Sequence changes in a nanobody against a bacterial glycoside hydrolase family 13 domain protein

The surface this nanobody covers is a patch of short strands and loops on a bacterial glycoside hydrolase family 13 domain protein. It presents a phenylalanine and two tryptophans among several acidic side chains, a lysine and stretches of accessible backbone. Every structure and outcome described here comes from computational prediction, with nothing measured.

Target sequence: MAKKKMETGGKAKSAKNASAKKRVTFFMRAPEAKEVSVAGDFNGWDAKKHPMKLDKTGLWKKIVMVAPGRCEYKFLVDGDWALNPDTEETCTNEFGTENHVLEI

Starting nanobody: EVQLVESGGGLVQPGRSLTLSCAASGFDVRLFDSGWYRQAPGKQRELVAAISGGRTNYADSVKGRFTISRDNAKNSIYLQMNSLRPEDTALYYCAAYDLATKELYWGQGTQVTVSS

Predicted structure:
Amino acid sequence: MAKKKMETGGKAKSAKNASAKKRVTFFMRAPEAKEVSVAGDFNGWDAKKHPMKLDKTGLWKKIVMVAPGRCEYKFLVDGDWALNPDTEETCTNEFGTENHVLEI
Amino acid sequence: EVQLVESGGGLVQPGRSLTLSCAASGFDVRLFDSGWYRQAPGKQRELVAAISGGRTNYADSVKGRFTISRDNAKNSIYLQMNSLRPEDTALYYCAAYDLATKELYWGQGTQVTVSS
């Protein structure tokens, strides 16, 4: 992956017309967990901003409005970082561990 | 303040085992990605093993011989090193990575020397 940004137009010239956010449903099967949240580029990796809700089938869900482009993310399950094993899209972060990746 | 203190290094013969320990303080090891890196003389520091929640990742050169683990109650990370070889000789660093701040923390390192 390119680690160095060389372009001059990394931001939209007008954020309002280039950044229509998309509805993304995050999910995580963890029926025994007491708390699950999702964090990533969309929220500054803030573990508290996007708590998820458990449904009656044991699936945690959260709808987040995510800006177009590449977004890395991860879940917190009872205070511990986790990947959803049912989601195959991952990348290696700068430490050498995996994050989920989403391109929209 | 974040601190990582490694122990367990030493001089051992090829084929023997060592367990490295890393005591963490100033943060909860559950909230960070953690790992072990090593640096041999004249070489760049390289990832040996990493743990993120329940998932582990190993360098190819150590797979099947080394095992990383975490003890949340002791706020500690371990590296079990079996079947040690001379090429495993290096300074081993415990490392922690805060996904939220992108800050990387290192211990001072513990020396492992594998020699006849």

Numbering runs sequentially along each chain and follows no antibody scheme. Target residues are always identified as such, and all others belong to the binder. Each step is made from, and compared with, the current lead, which at first is the starting nanobody.

1. G35→W is predicted to bind far worse. The glycine, in CDR1, only grazes target F95, and with tryptophan there the nanobody cannot be placed reliably on the target. Binder residues D33, Y37, A95, Y97 and L104 already surround that phenylalanine, so an indole plausibly takes up the room its ring needs.

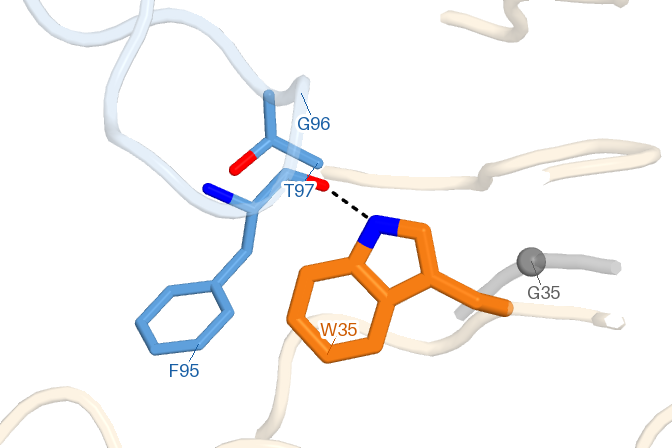
G35→W beside target F95, G96 and T97, with the old residue in gray, the new one in orange and the target's residues in blue. The close-ups each come from a single predicted structure, whose polar contacts are dashed; some don't hold up in repeat predictions, and the text doesn't count them.

2. R30→K/S52→V scores below the current lead. In CDR1, R30 rests against target D80, whereas lysine finds no stable partner. In CDR2, valine keeps the serine's contact with target T97 but has no hydroxyl to hydrogen-bond to target K74. The interface also shifts: R55 loses target L83 and E98, and D33 stops packing against target T97, while D33, A50 and L99 pick up contacts with target N93, F95 and W45, respectively. This step cannot divide the blame between the two changes.

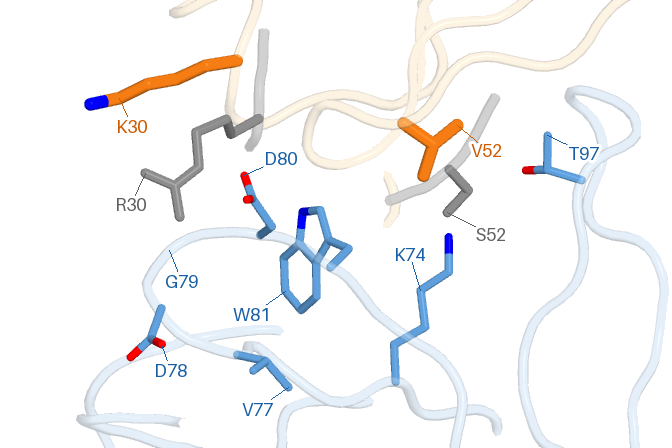
R30→K and S52→V, with target K74, T97 and the stretch from V77 to W81.

3. With G53→M, the modelled interaction gets weaker. This CDR2 glycine only skims target D80 and W81. Methionine lies against target D80 and A82 and adds a backbone-to-backbone hydrogen bond with target W81, but S52 loses its packing with target T97, and A100 with target W45. Making room for the side chain may disturb the fit elsewhere.

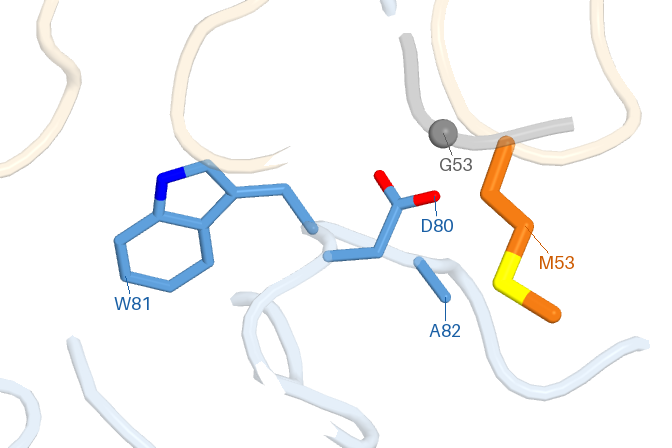
G53→M next to target D80, W81 and A82.

4. R30→H leaves predicted binding essentially unchanged. Where arginine leans on target D80, histidine sits against target G79 and hydrogen-bonds to its backbone. One contact seems to compensate for the other, and the current lead keeps its arginine.

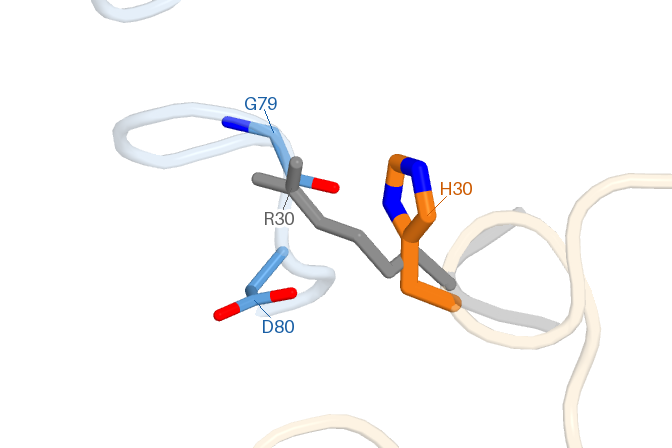
R30→H near target G79 and D80, with the old binder superimposed on the new pose.

5. G35→E is far inferior by the score. The glycine's light contact with target F95 again gives way to a complex too uncertain to interpret. A carboxylate is a poor neighbour for a phenyl ring in an enclosed space, but since an aromatic and an acidic replacement both fare badly, lack of room is the simpler inference.

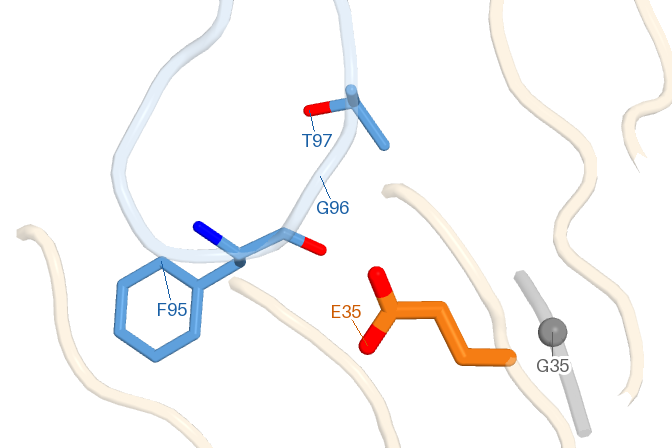
G35→E alongside target F95, G96 and T97.

6. G53→S/R55→K, both in CDR2, reduces predicted binding. Serine goes beyond the glycine's faint contact, meeting target W81 and hydrogen-bonding to its backbone. Lysine stays against target L83 but drops the arginine's salt bridge to target E98, and framework R70 loses its own to target D80. The lost ion pairs may outweigh the new hydrogen bond, though neither change is tested alone.

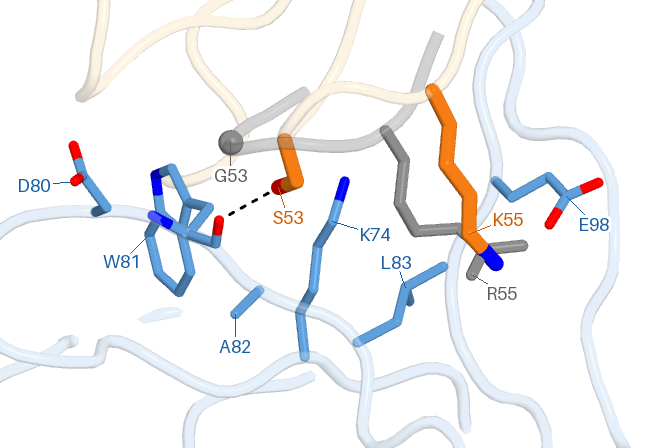
G53→S and R55→K among target K74, D80, W81, A82, L83 and E98.

7. S52→A is predicted to bind worse. Like valine in step 2, alanine retains the contact with target T97 and gives up the hydrogen bond to target K74. Here only the hydroxyl is removed, which is good evidence that its bond to the lysine's amino group contributes in the model.

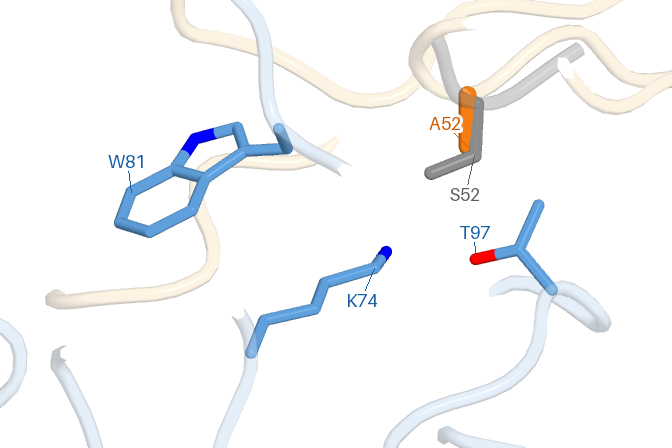
S52→A with target K74, W81 and T97.

8. G53→N scores below the current lead. Asparagine settles against target D80, which glycine hardly reaches, and no contact is lost, so the contacts do not explain the result. Taken with the methionine and serine variants, it suggests that the loop may need a backbone shape that glycine adopts most easily.

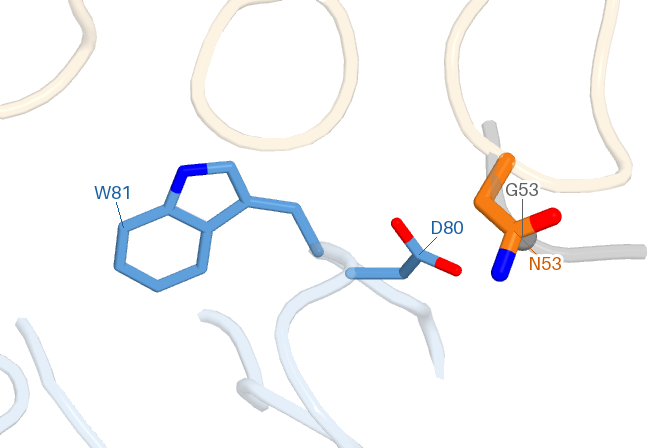
G53→N beside target D80 and W81.

9. G53→R/K102→W makes the modelled interaction much weaker. Beforehand, G53 lies at the fringe of target D80 and W81, and K102, in CDR3, at the fringe of target W45 and E94. Afterwards there is no dependable binding geometry to inspect. The outcome fits the other replacements of G53, but the tryptophan could be responsible as well.

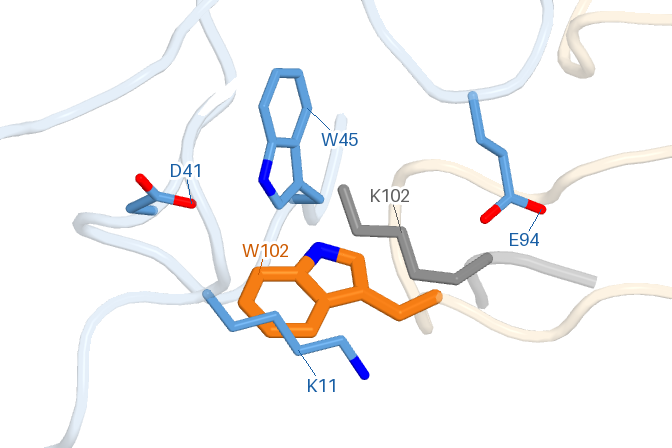
K102→W with target K11, D41, W45 and E94.

10. L99→G is inferior by the score. This CDR3 leucine lies against target W45 and W81, while glycine merely brushes the first of those tryptophans. D33 gains a hydrogen bond to target N93 and A50 reaches target F95, but these apparently do not replace a hydrophobic side chain covering the indole rings.

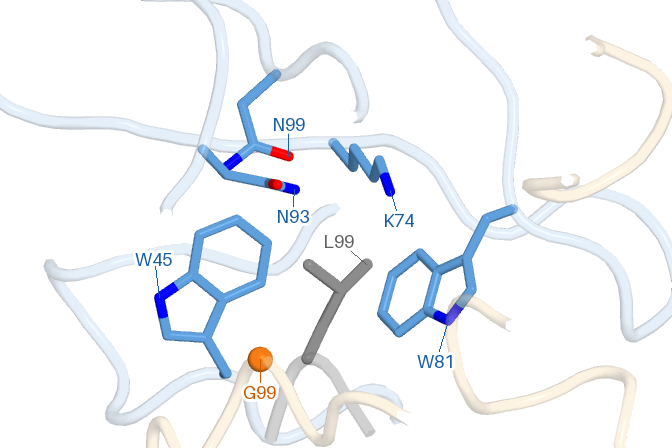
L99→G amid target W45, K74, W81, N93 and N99.

11. N57→K is predicted to bind better and becomes the current lead. Both residues at this CDR2 position hydrogen-bond to the backbone of target G96. Elsewhere, R30 goes from simply touching target D80 to forming a salt bridge with it. The longer, charged lysine may be a better donor to the backbone carbonyl, or the benefit may come through that adjustment in CDR1.

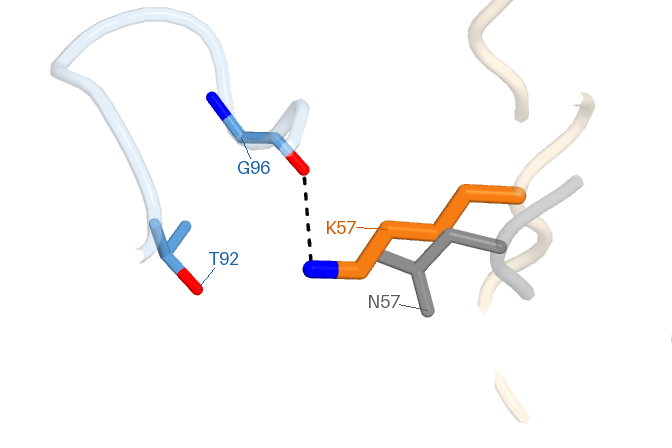
N57→K near target T92 and G96.

12. A95→M, made with K57 now in place, sharply reduces predicted binding. The alanine, at the base of CDR3, puts its methyl group against target F95, and the methionine variant yields no trustworthy complex. As at position 35, the likely trouble is a larger side chain crowding the phenylalanine, even though this one is hydrophobic and flexible.

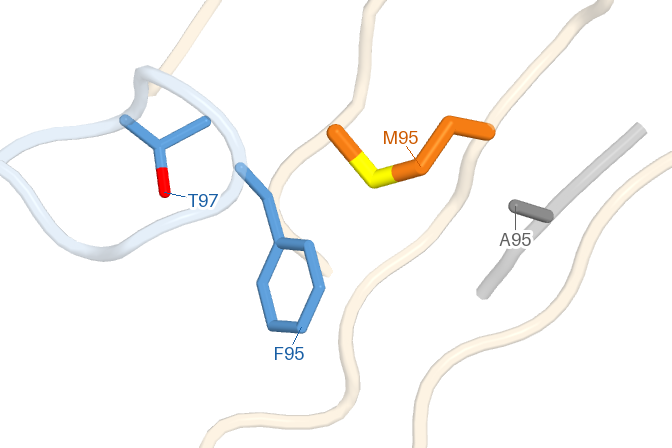
A95→M next to target F95 and T97.

13. L31→M/Y97→V scores far below the current lead. L31, in CDR1, hydrogen-bonds through its backbone to target W81. Y97, in CDR3, stretches across target N93, E94 and F95 and hydrogen-bonds to the glutamate. The variant's placement is too uncertain to assign new contacts. Methionine could in principle keep a backbone bond, whereas valine has neither the reach nor the hydroxyl of tyrosine, but their separate effects are unknown.

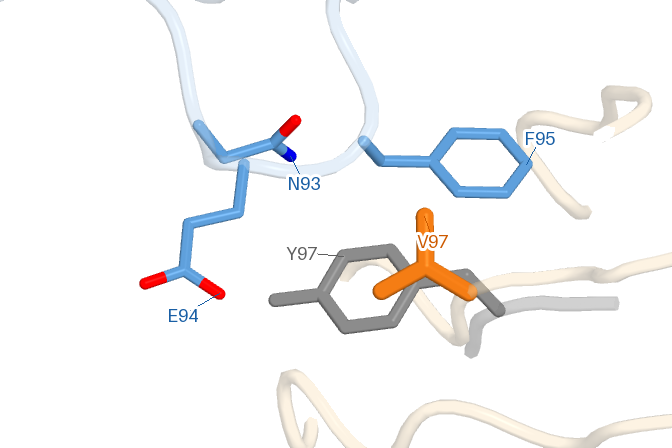
Y97→V alongside target N93, E94 and F95.

14. With G54→R, the modelled interaction gets stronger, and the change joins K57 in the current lead. The CDR2 glycine makes only glancing contact with target W81, whereas arginine forms a salt bridge with target D80. That aspartate already pairs with R30 and R70, and a further cation within reach is a plausible source of the gain.

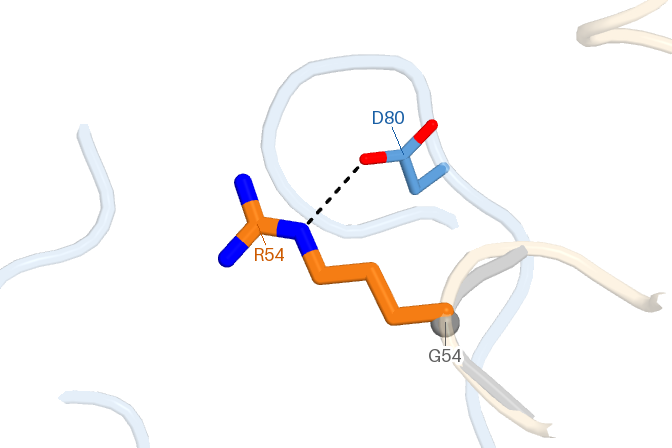
G54→R with target D80.

15. F32→I/S52→Q is predicted to bind much worse. At CDR1 position 32, either residue scarcely reaches target W81. Glutamine at 52 lies against target K74 and T97 and hydrogen-bonds to target T97 and the backbone of target E98, yet the serine's hydrogen bond to target K74 is gone. D33 gains a bond to target N93, while framework L47 loses target G96. The missing lysine bond matches steps 2 and 7, though replacing F32 might also unsettle CDR1 from within.

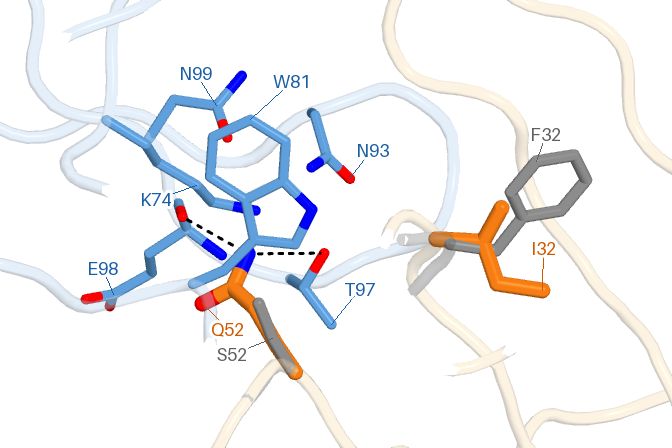
F32→I and S52→Q among target K74, W81, N93, T97, E98 and N99.

16. R54→K/L104→I improves predicted binding, and both changes are kept. Lysine preserves the arginine's salt bridge to target D80, and isoleucine, in CDR3, sits against target F95 as leucine does. The partners are the same, so the contacts offer no explanation. A subtly better fit at either position is possible.

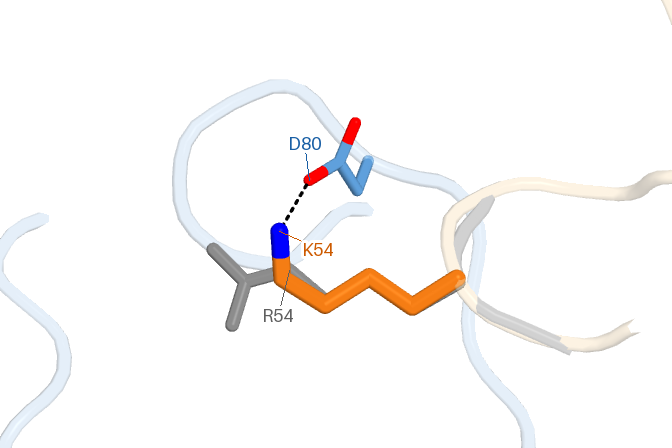
R54→K beside target D80.

The best design of the series is the one from step 16. It differs from the start by G54→K/N57→K/L104→I, is predicted to bind far better, and has a confidently modelled interface.

Final nanobody: EVQLVESGGGLVQPGRSLTLSCAASGFDVRLFDSGWYRQAPGKQRELVAAISGKRTKYADSVKGRFTISRDNAKNSIYLQMNSLRPEDTALYYCAAYDLATKEIYWGQGTQVTVSS

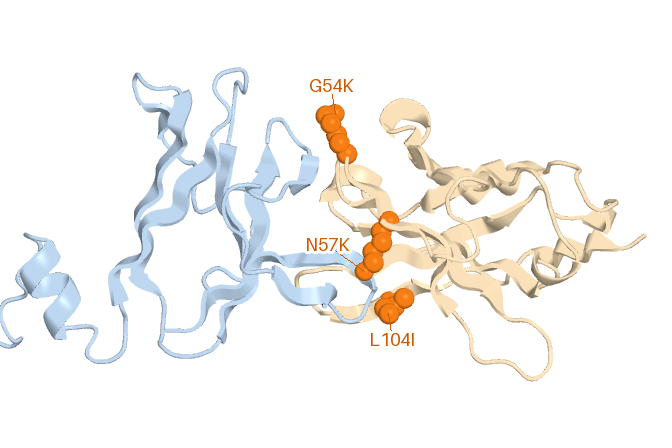
The whole final complex, with the target in pale blue, the binder in pale orange and the side chains that differ from the start as orange spheres.

The predictions favor a binder that surrounds target F95 without crowding it. D33, Y37, A95, Y97 and I104 all meet that residue. Keep glycine at 35 and alanine at 95, where every larger replacement tried is heavily penalized, and a branched aliphatic residue at 104. Tyrosine is the safer choice at 97, although it is only replaced as part of a pair. Target W45 and W81 call for hydrophobic cover, which leucine at 99 supplies, while the backbone of L31 hydrogen-bonds to target W81.

On the polar side, the predictions favor serine at 52 for its hydrogen bond to target K74, which also forms a salt bridge with the untested D33. They favor lysine at 57, facing the backbone of target G96, and lysine or arginine at 54, joining R30 and R70 around target D80. Histidine is tolerated at 30. Avoid losing the hydroxyl at 52, stripping the side chain from 99, or replacing glycine at 53, where even variants that add local contacts are predicted to bind worse.